# Mutational analysis of a nanobody against an Mrr domain protein

The target was a restriction endonuclease type IV Mrr domain-containing protein.

Target sequence: MYPFYQESELINPVSEYFKDKGYKVRYEIRIGFCRADIVAFKDEKTTAVELKLRDWKKAIVQAKNYQLGTNYVYIAIPLSRVYNFLRKAEHYIKNEGIGLLIINEKTLKVNKYINAKHSKKQIGNISFDAVNKKMFKPSKYKFL

Starting nanobody, numbered sequentially: EVQLVESGGGLVQAGGSLRLSCVASGIITSFDFLAWYRQPPGNERDWVATILYDHLSYADSVKGRFTVSRDNAKNTLYLQMNSLEPEDTATYYCWDVENDIWGQGTLVTVSS

Here is the predicted structure of the unmutated complex.
């Protein structure tokens, strides 16, 4: 079993999940005040993903911000953390229309546990062609 | 390989009760994160209930009427459905969330 030590280690499993479903992905995309770890694009459908090991309250604040610029927003967390997350945050993220992806640390498989709802507070939509085409590695100082 | 088989569906009058079972077979490393979903005719699958260790959660539409439980000795997940309404008509699926395995489903029809 491979424990995740840093949020950047969640990028590849989640990216592959979306790529396997025919999405194209971009990293560290600015939406409002912060940068989404991953934004996935398929046709005109846009999905932002916030990767999180800890600090679920901050993840929710960031996810709500991303709902201004994408159709769907997910938080992605490791399976080992899901019990404490659901006990504390499940009702809140369901009420906000935020989805949940779970990453199995042993298999690296990603499963969608809570479906995101289409954002009702969207004021724009991130375009694949409009974002910087350079790939950025996630910054571990992003949340300092 | 783990397989899940649901049973206990059928036709029932409104106000009635049914108990669904989901039996797991094969090599099971854990049976701790399990969910019931349902698919009404012509609609997408909707979440019904989850059991994760001692954490239980239910969709608002079934709270107080449905109870999820499990018997680890039998590798069986249960859904007790009481006070059934025609809106509960659906194919019910169990899902082993950790292993990402779905059953084939069992049909529940609630007549008025």
């Amino acid at each position: 079993m491979y424990p995740f030590y840093q949020e950047s280690e969640l990028i590849n499993p989640v990216s592959e999940y979306f790529k396997d479903k025919g999405y194209k992905v971009r990293y560290e995309i600015r939406i409002g005040f912060c940068r989404a770890d991953i934004v996935a694009f398929k046709d005109e459908k846009t999905t932002a993903v916030e990767l999180k090991l800890r600090d679920w309250k901050k993840a929710i604040v960031q996810a709500k911000n991303y709902q201004l610029g994408t159709n769907y927003v997910y938080i992605a967390i490791p399976l080992s953390r899901v019990y404490n997350f659901l006990r504390k945050a499940e009702h809140y993220i369901k009420n906000e229309g935020i989805g949940l992806l779970i990453i199995n640390e042993k298999t690296l498989k990603v499963n969608k546990y809570i479906n995101a709802k289409h954002s009702k507070k969207q004021i724009g939509n991130i375009s694949f062609d409009a974002v910087n085409k350079k790939m950025f590695k996630p910054s571990k100082y992003k949340f300092l | 390989e783990v397989q899940l088989v649901e049973s206990g569906g059928g036709l029932v009058q409104a106000g009635g009760s049914l108990r669904l079972s989901c039996v797991a077979s094969g090599i099971i490393t854990s049976f701790d994160f399990l969910a019931w979903y349902r698919q009404p005719p012509g609609n997408e699958r909707d979440w019904v209930a989850t059991i994760l260790y001692d954490h239980l959660s239910y969709a608002d539409s079934v709270k107080g009427r449905f109870t999820v439980s499990r018997d680890n000795a039998k590798n069986t997940l249960y859904l007790q459905m009481n006070s059934l309404e025609p809106e509960d008509t659906a194919t019910y699926y169990c899902w082993d969330v950790e292993n990402d395995i779905w059953g084939q489903g069992t049909l529940v029809t609630v007549s008025s």

All structures and effects on binding were computed rather than measured.

## 1. F33Y/L52F

F33Y/L52F was predicted to reduce affinity relative to the starting design, which remained the parent (the best design so far). Phe33 in CDR1 had packed against target Leu79, Val82, Ile102 and Tyr113, and Leu52 in CDR2 against target Val82 and Tyr83. Enlarging both may have crowded this hydrophobic patch, but the mutant could not be placed reliably.

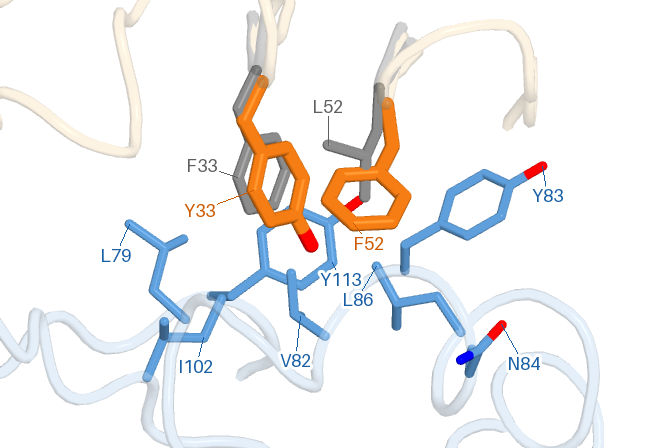
F33Y/L52F overlaid on the parent pose, with old side chains gray, new ones orange and target residues, including Leu79, Val82 and Tyr83, blue. Dashes in these pictures mark polar contacts in a single prediction; the description keeps to bonds found in a majority of the models.

## 2. L52D/D54V

The predicted outcome for L52D/D54V was a loss against the parent. No dependable pose emerged. Asp52 would bring charge to a hydrophobic contact, while Val54 could not reproduce the side-chain hydrogen bond from Asp54 to target Tyr83.

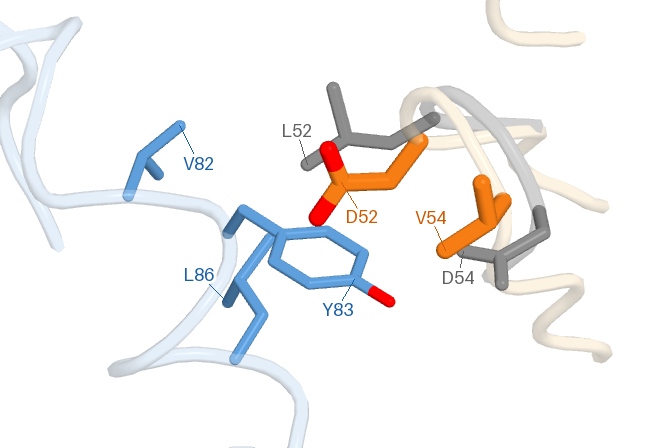
L52D/D54V overlaid on the parent pose near target Val82, Tyr83 and Leu86.

## 3. T50P/L52R

The CDR2 mutations T50P/L52R weakened modelled binding and left the pose uncertain. Proline removed the Thr50 hydroxyl that had bonded to target Tyr113, and arginine probably suited the nonpolar surface around target Val82 poorly.

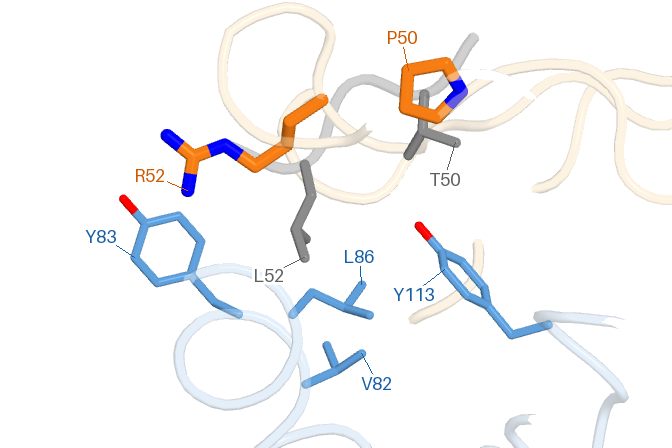
T50P/L52R with target Val82, Tyr83 and Tyr113.

## 4. L52I/D100E

With L52I/D100E, the complex was predicted to be more loosely bound. Asp100 in CDR3 had formed a salt bridge with target Lys109. Both mutations conserved chemistry while altering shape, and without a reliable pose the loss went unexplained.

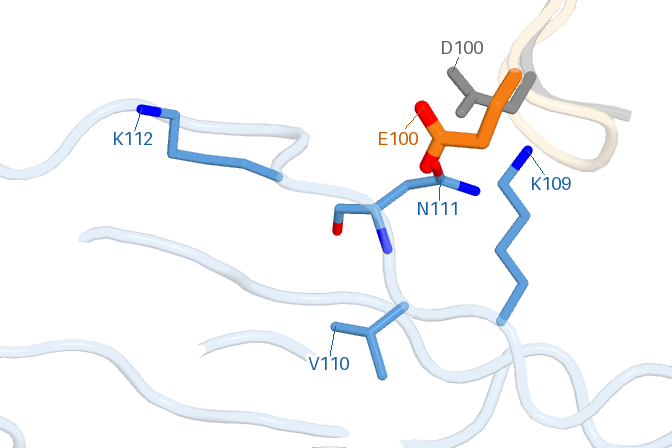
D100E overlaid on the parent pose near target Lys109 and Asn111.

## 5. F33Y/H55Y

F33Y/H55Y was predicted to enhance affinity greatly and became the parent. Tyr33 retained target Leu79 and exchanged its other packing for a hydrogen bond to target Asn111. His55 had contacted target Tyr83, Leu86 and Arg87 and bonded to Glu90, whereas Tyr55 lay against target Tyr83, Leu86 and Tyr113, a surface plausibly suited to a larger ring.

The pose shifted, adding a hydrogen bond from binder Tyr37 to target Asn111 and a salt bridge from binder Glu44 to target Lys42. Neither mutation could be credited alone.

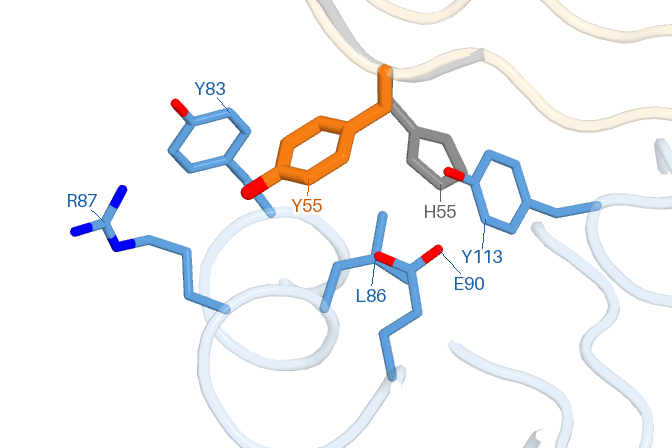
H55Y near target Tyr83, Leu86 and Tyr113, with the previous binder overlaid on the new pose.

## 6. A35I/L56Y

Against the new parent, the computed outcome for A35I/L56Y was a large loss. Ala35 and Leu56 had only grazed target Asn111 and Tyr113, respectively. Bulkier replacements may not have fitted, although no trustworthy pose was available to confirm this.

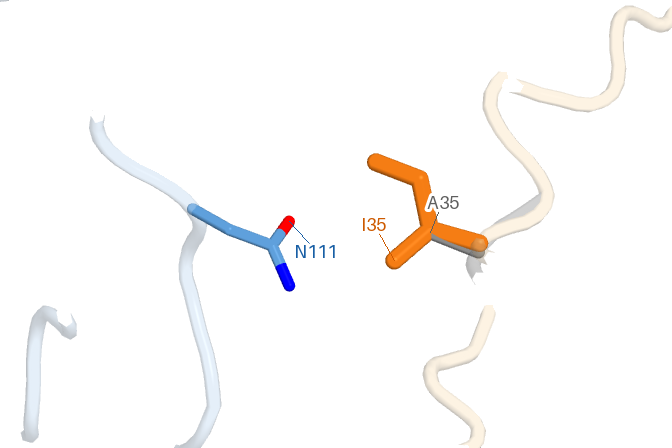
A35I overlaid on the parent pose beside target Asn111.

## 7. S30N/L52I/Y53R

Spanning CDR1 and CDR2, S30N/L52I/Y53R sharply weakened predicted binding. Ser30 had made no stable contact, Leu52 had skimmed the hydrophobic patch, and Tyr53 had brushed target Tyr83. These marginal contacts did not explain the loss, and the mutant's pose was unresolved.

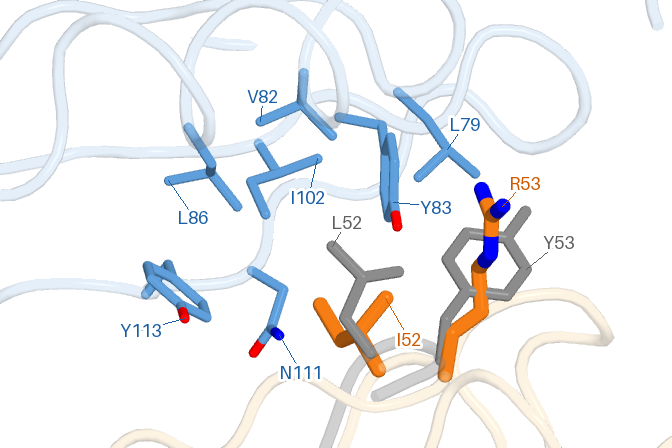
L52I/Y53R overlaid on the parent pose near target Val82, Tyr83 and Leu86.

## 8. Y55F/S57T

With Y55F/S57T, the modelled complex appeared much more loosely bound. Thr57 preserved the packing and backbone hydrogen bond that Ser57 had made with target Tyr113. Phe55 kept target Tyr83 and Leu86 but traded Tyr113 for Arg87. The missing hydroxyl at position 55 or the added branching at 57 may have been responsible.

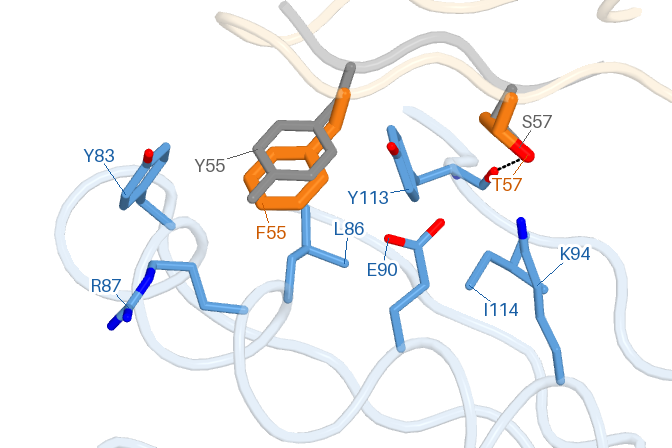
Y55F/S57T with target Tyr83, Leu86, Arg87 and Tyr113.

## 9. L52I/Y53R/S57N

L52I/Y53R/S57N was computed to be affinity-enhancing and was carried forward. Glancing contacts became firmer: Ile52 packed against target Val82, Tyr83 and Tyr113, and Arg53 hydrogen-bonded to target Tyr83. Asn57 kept the bond to the target Tyr113 backbone and added one to target Lys94.

L52I/Y53R had fared badly alongside S30N, so its effect appeared to depend on context, perhaps on the longer polar reach of Asn57.

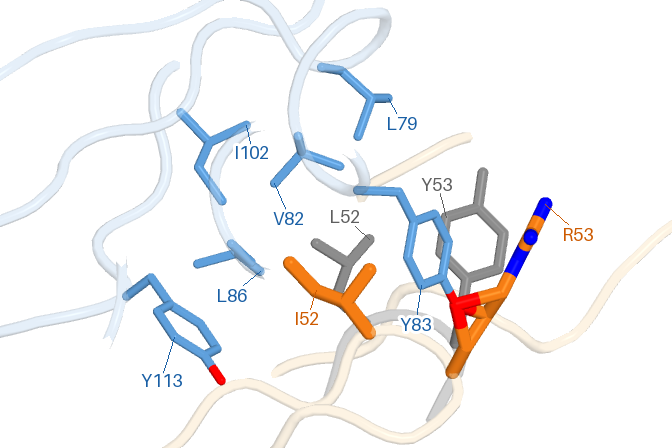
L52I/Y53R with target Val82, Tyr83 and Tyr113.

## 10. I52V/Y55G/D100Y

The predicted result of I52V/Y55G/D100Y was a large loss, with no credible pose. Shrinking Ile52 and removing the Tyr55 ring probably stripped packing from target Tyr83 and Tyr113. Tyr100 also replaced an acidic side chain that had rested against target Thr107 and Lys109.

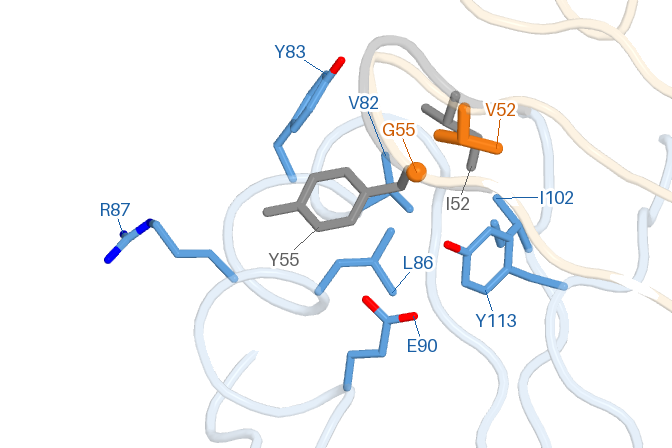
I52V/Y55G overlaid on the parent pose near target Tyr83, Leu86 and Tyr113.

## 11. T50D/L56V/N57F

The CDR2 mutations T50D/L56V/N57F greatly weakened computed binding. Thr50 had hydrogen-bonded to target Asn111 and the Lys112 backbone, while Leu56 and Asn57 had bonded to target Tyr113. The mutant bound in a different pose, with Asp50 forming salt bridges to target Lys64 and Lys121, and Phe57 against target Lys120, Lys121 and Ile123. These contacts apparently did not compensate for leaving the original strand.

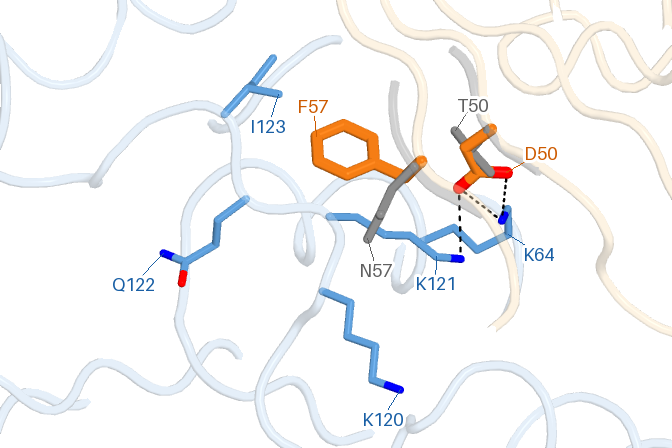
T50D/N57F near target Lys64, Lys121 and Ile123, with the previous binder overlaid on the new pose.

## 12. A35G/A59S

With A35G/A59S, the complex was predicted to be far more loosely bound. Gly35 lost a faint contact with target Asn111, and Ser59 still only brushed target Asn115. The effect may have been indirect, since hydrogen bonds from binder Tyr33 to target Asn111 and from binder Trp47 to the target Lys112 backbone disappeared.

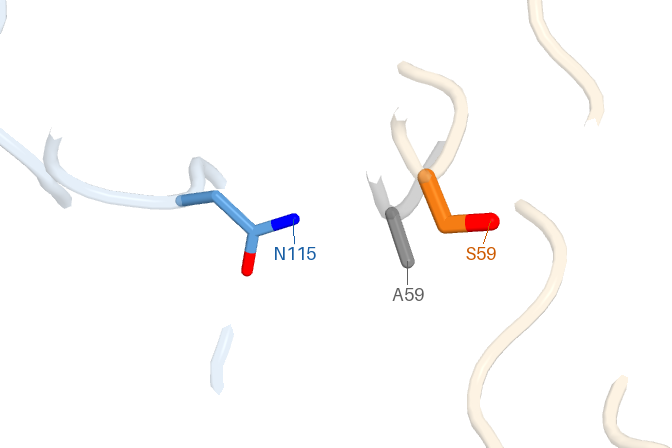
A59S beside target Asn115.

## 13. S30N/F31L

S30N/F31L was predicted to enhance affinity and became the parent. Neither position contacted the target steadily before or after, suggesting an indirect effect through CDR1 conformation. Binder Ile52 gained packing with target Leu86 and Ile102, and binder Tyr37 bonded to the target Lys112 backbone. However, the binder lost its Tyr33 and Arg53 hydrogen bonds and its Glu44 salt bridge.

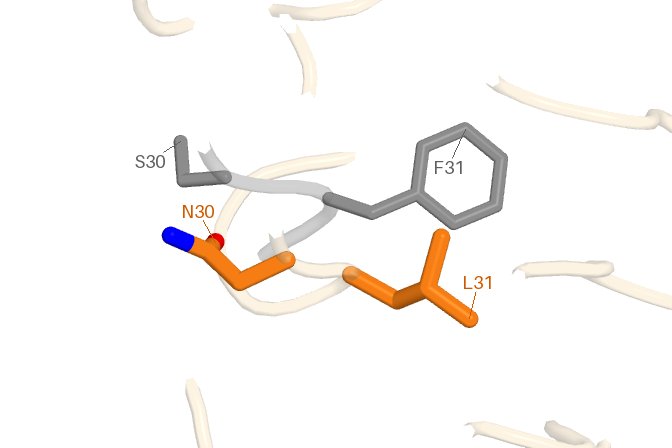
S30N/F31L, with no target residue close enough to draw.

## 14. Y33H/L56V

Relative to this parent, the computed outcome for Y33H/L56V was a loss. His33 retained target Leu79, added Ile102 and bonded to Asn111, but Val56 lacked the backbone hydrogen bond from Leu56 to target Tyr113. Binder Ile52 also lost target Leu86 and Ile102, and binder Lys63 approached the like-charged target Lys94. These costs may have outweighed the new contacts.

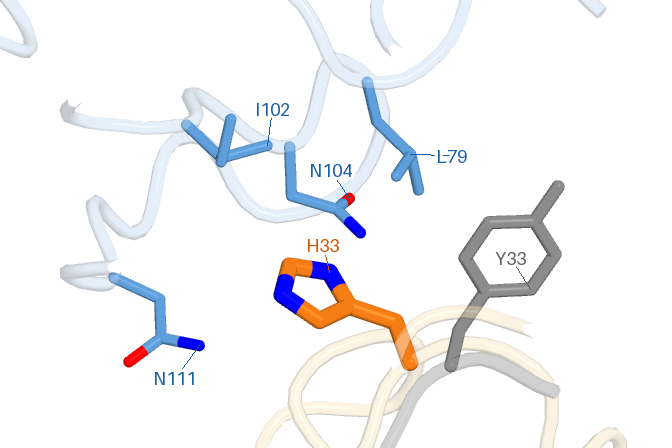
Y33H with target Leu79, Ile102 and Asn111.

## 15. I52L/L56P

I52L/L56P in CDR2 markedly weakened predicted binding. Leu52 kept target Leu86 and Tyr113 but lost Val82, Tyr83 and Ile102. Pro56 no longer bonded to target Tyr113, consistent with proline's lack of a backbone NH. Binder Tyr37 and Trp47 also lost their hydrogen bonds to the target strand.

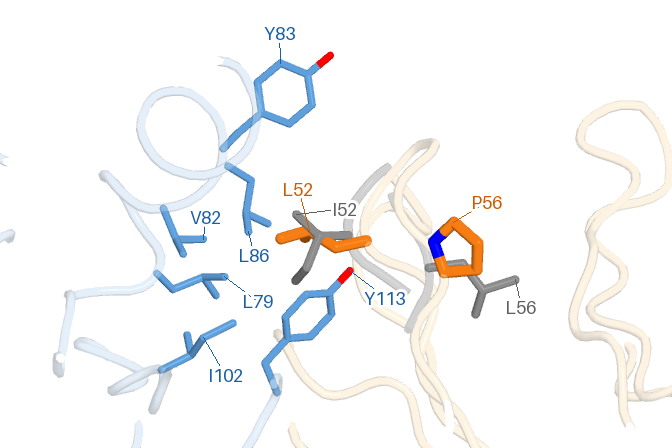
I52L/L56P with target Val82, Leu86, Ile102 and Tyr113.

## 16. A35L/E98Y

With A35L/E98Y, the modelled complex appeared much more loosely bound and had no well-defined pose. Ala35 had lightly touched target Asn111, and the Glu98 backbone had bonded to target Asn104. Added bulk may have disturbed either site. Isoleucine, glycine and leucine at position 35 all accompanied large losses, although none was tested alone.

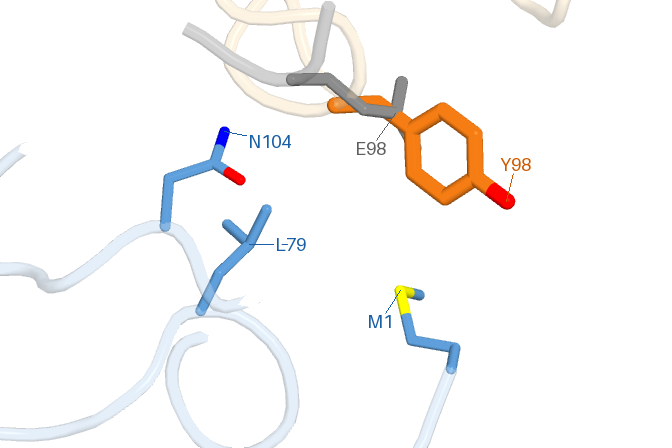
E98Y with target Met1, Leu79 and Asn104.

## 17. I52L/Y55H/N57S

I52L/Y55H/N57S, which restored the starting residues at these positions, was predicted to reduce affinity. Leu52 retained only target Tyr83, His55 lost target Leu86, Arg87 and Glu90, and Ser57 no longer bonded to target Lys94. Reduced coverage of the target's helical surface probably accounted for the loss.

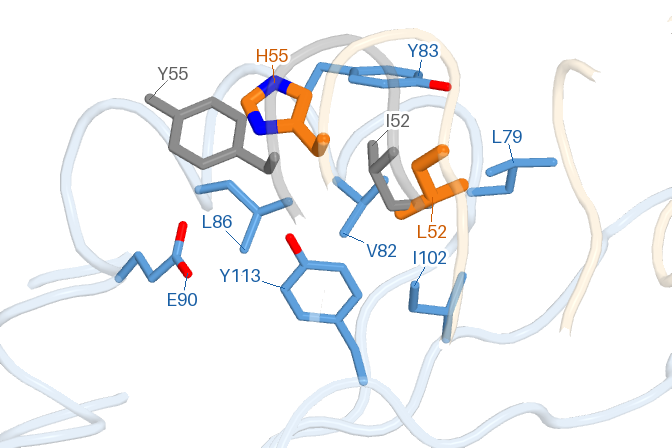
I52L/Y55H with target Tyr83, Leu86, Glu90 and Tyr113.

## Final design and interface requirements

Mutant 13 was the best overall. It carried S30N/F31L/F33Y/L52I/Y53R/H55Y/S57N and was predicted to bind far better than the starting design, through a confidently modelled interface.

Final sequence: EVQLVESGGGLVQAGGSLRLSCVASGIITNLDYLAWYRQPPGNERDWVATIIRDYLNYADSVKGRFTVSRDNAKNTLYLQMNSLEPEDTATYYCWDVENDIWGQGTLVTVSS

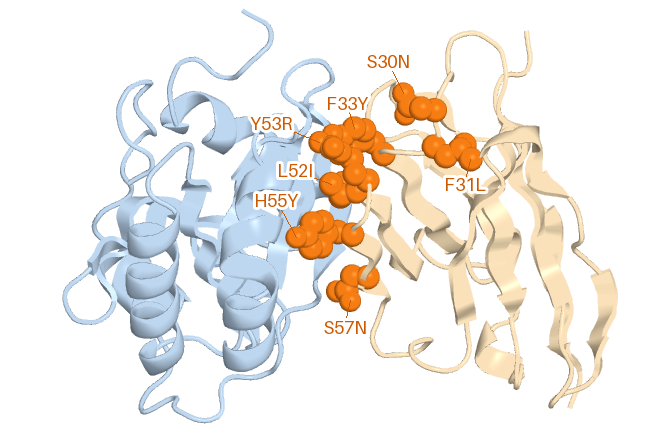
The final complex, with the target pale blue, the binder pale orange and side chains that differ from the start as orange spheres.

The predictions favored a CDR2 that covered the hydrophobic surface formed by target Val82, Tyr83, Leu86, Ile102 and Tyr113. The preferred combination was a branched aliphatic Ile52, an aromatic Tyr55 and a polar Asn57 able to reach target Lys94. Binder Tyr33 added packing with target Leu79, and binder Asp54 a hydrogen bond to target Tyr83.

They also favored hydrogen bonds along the target strand from Asn111 to Tyr113, supplied by binder Tyr37, Trp47, Thr50, Asn57 and the Leu56 backbone. The CDR3 backbone at Val97 and Glu98 held target Asn104.

The predictions argued against charged or aromatic residues at binder position 52, smaller residues at 55, and replacement of Ala35, Thr50 or Leu56. Because every mutant combined mutations, these preferences were inferred from combinations and may not hold singly.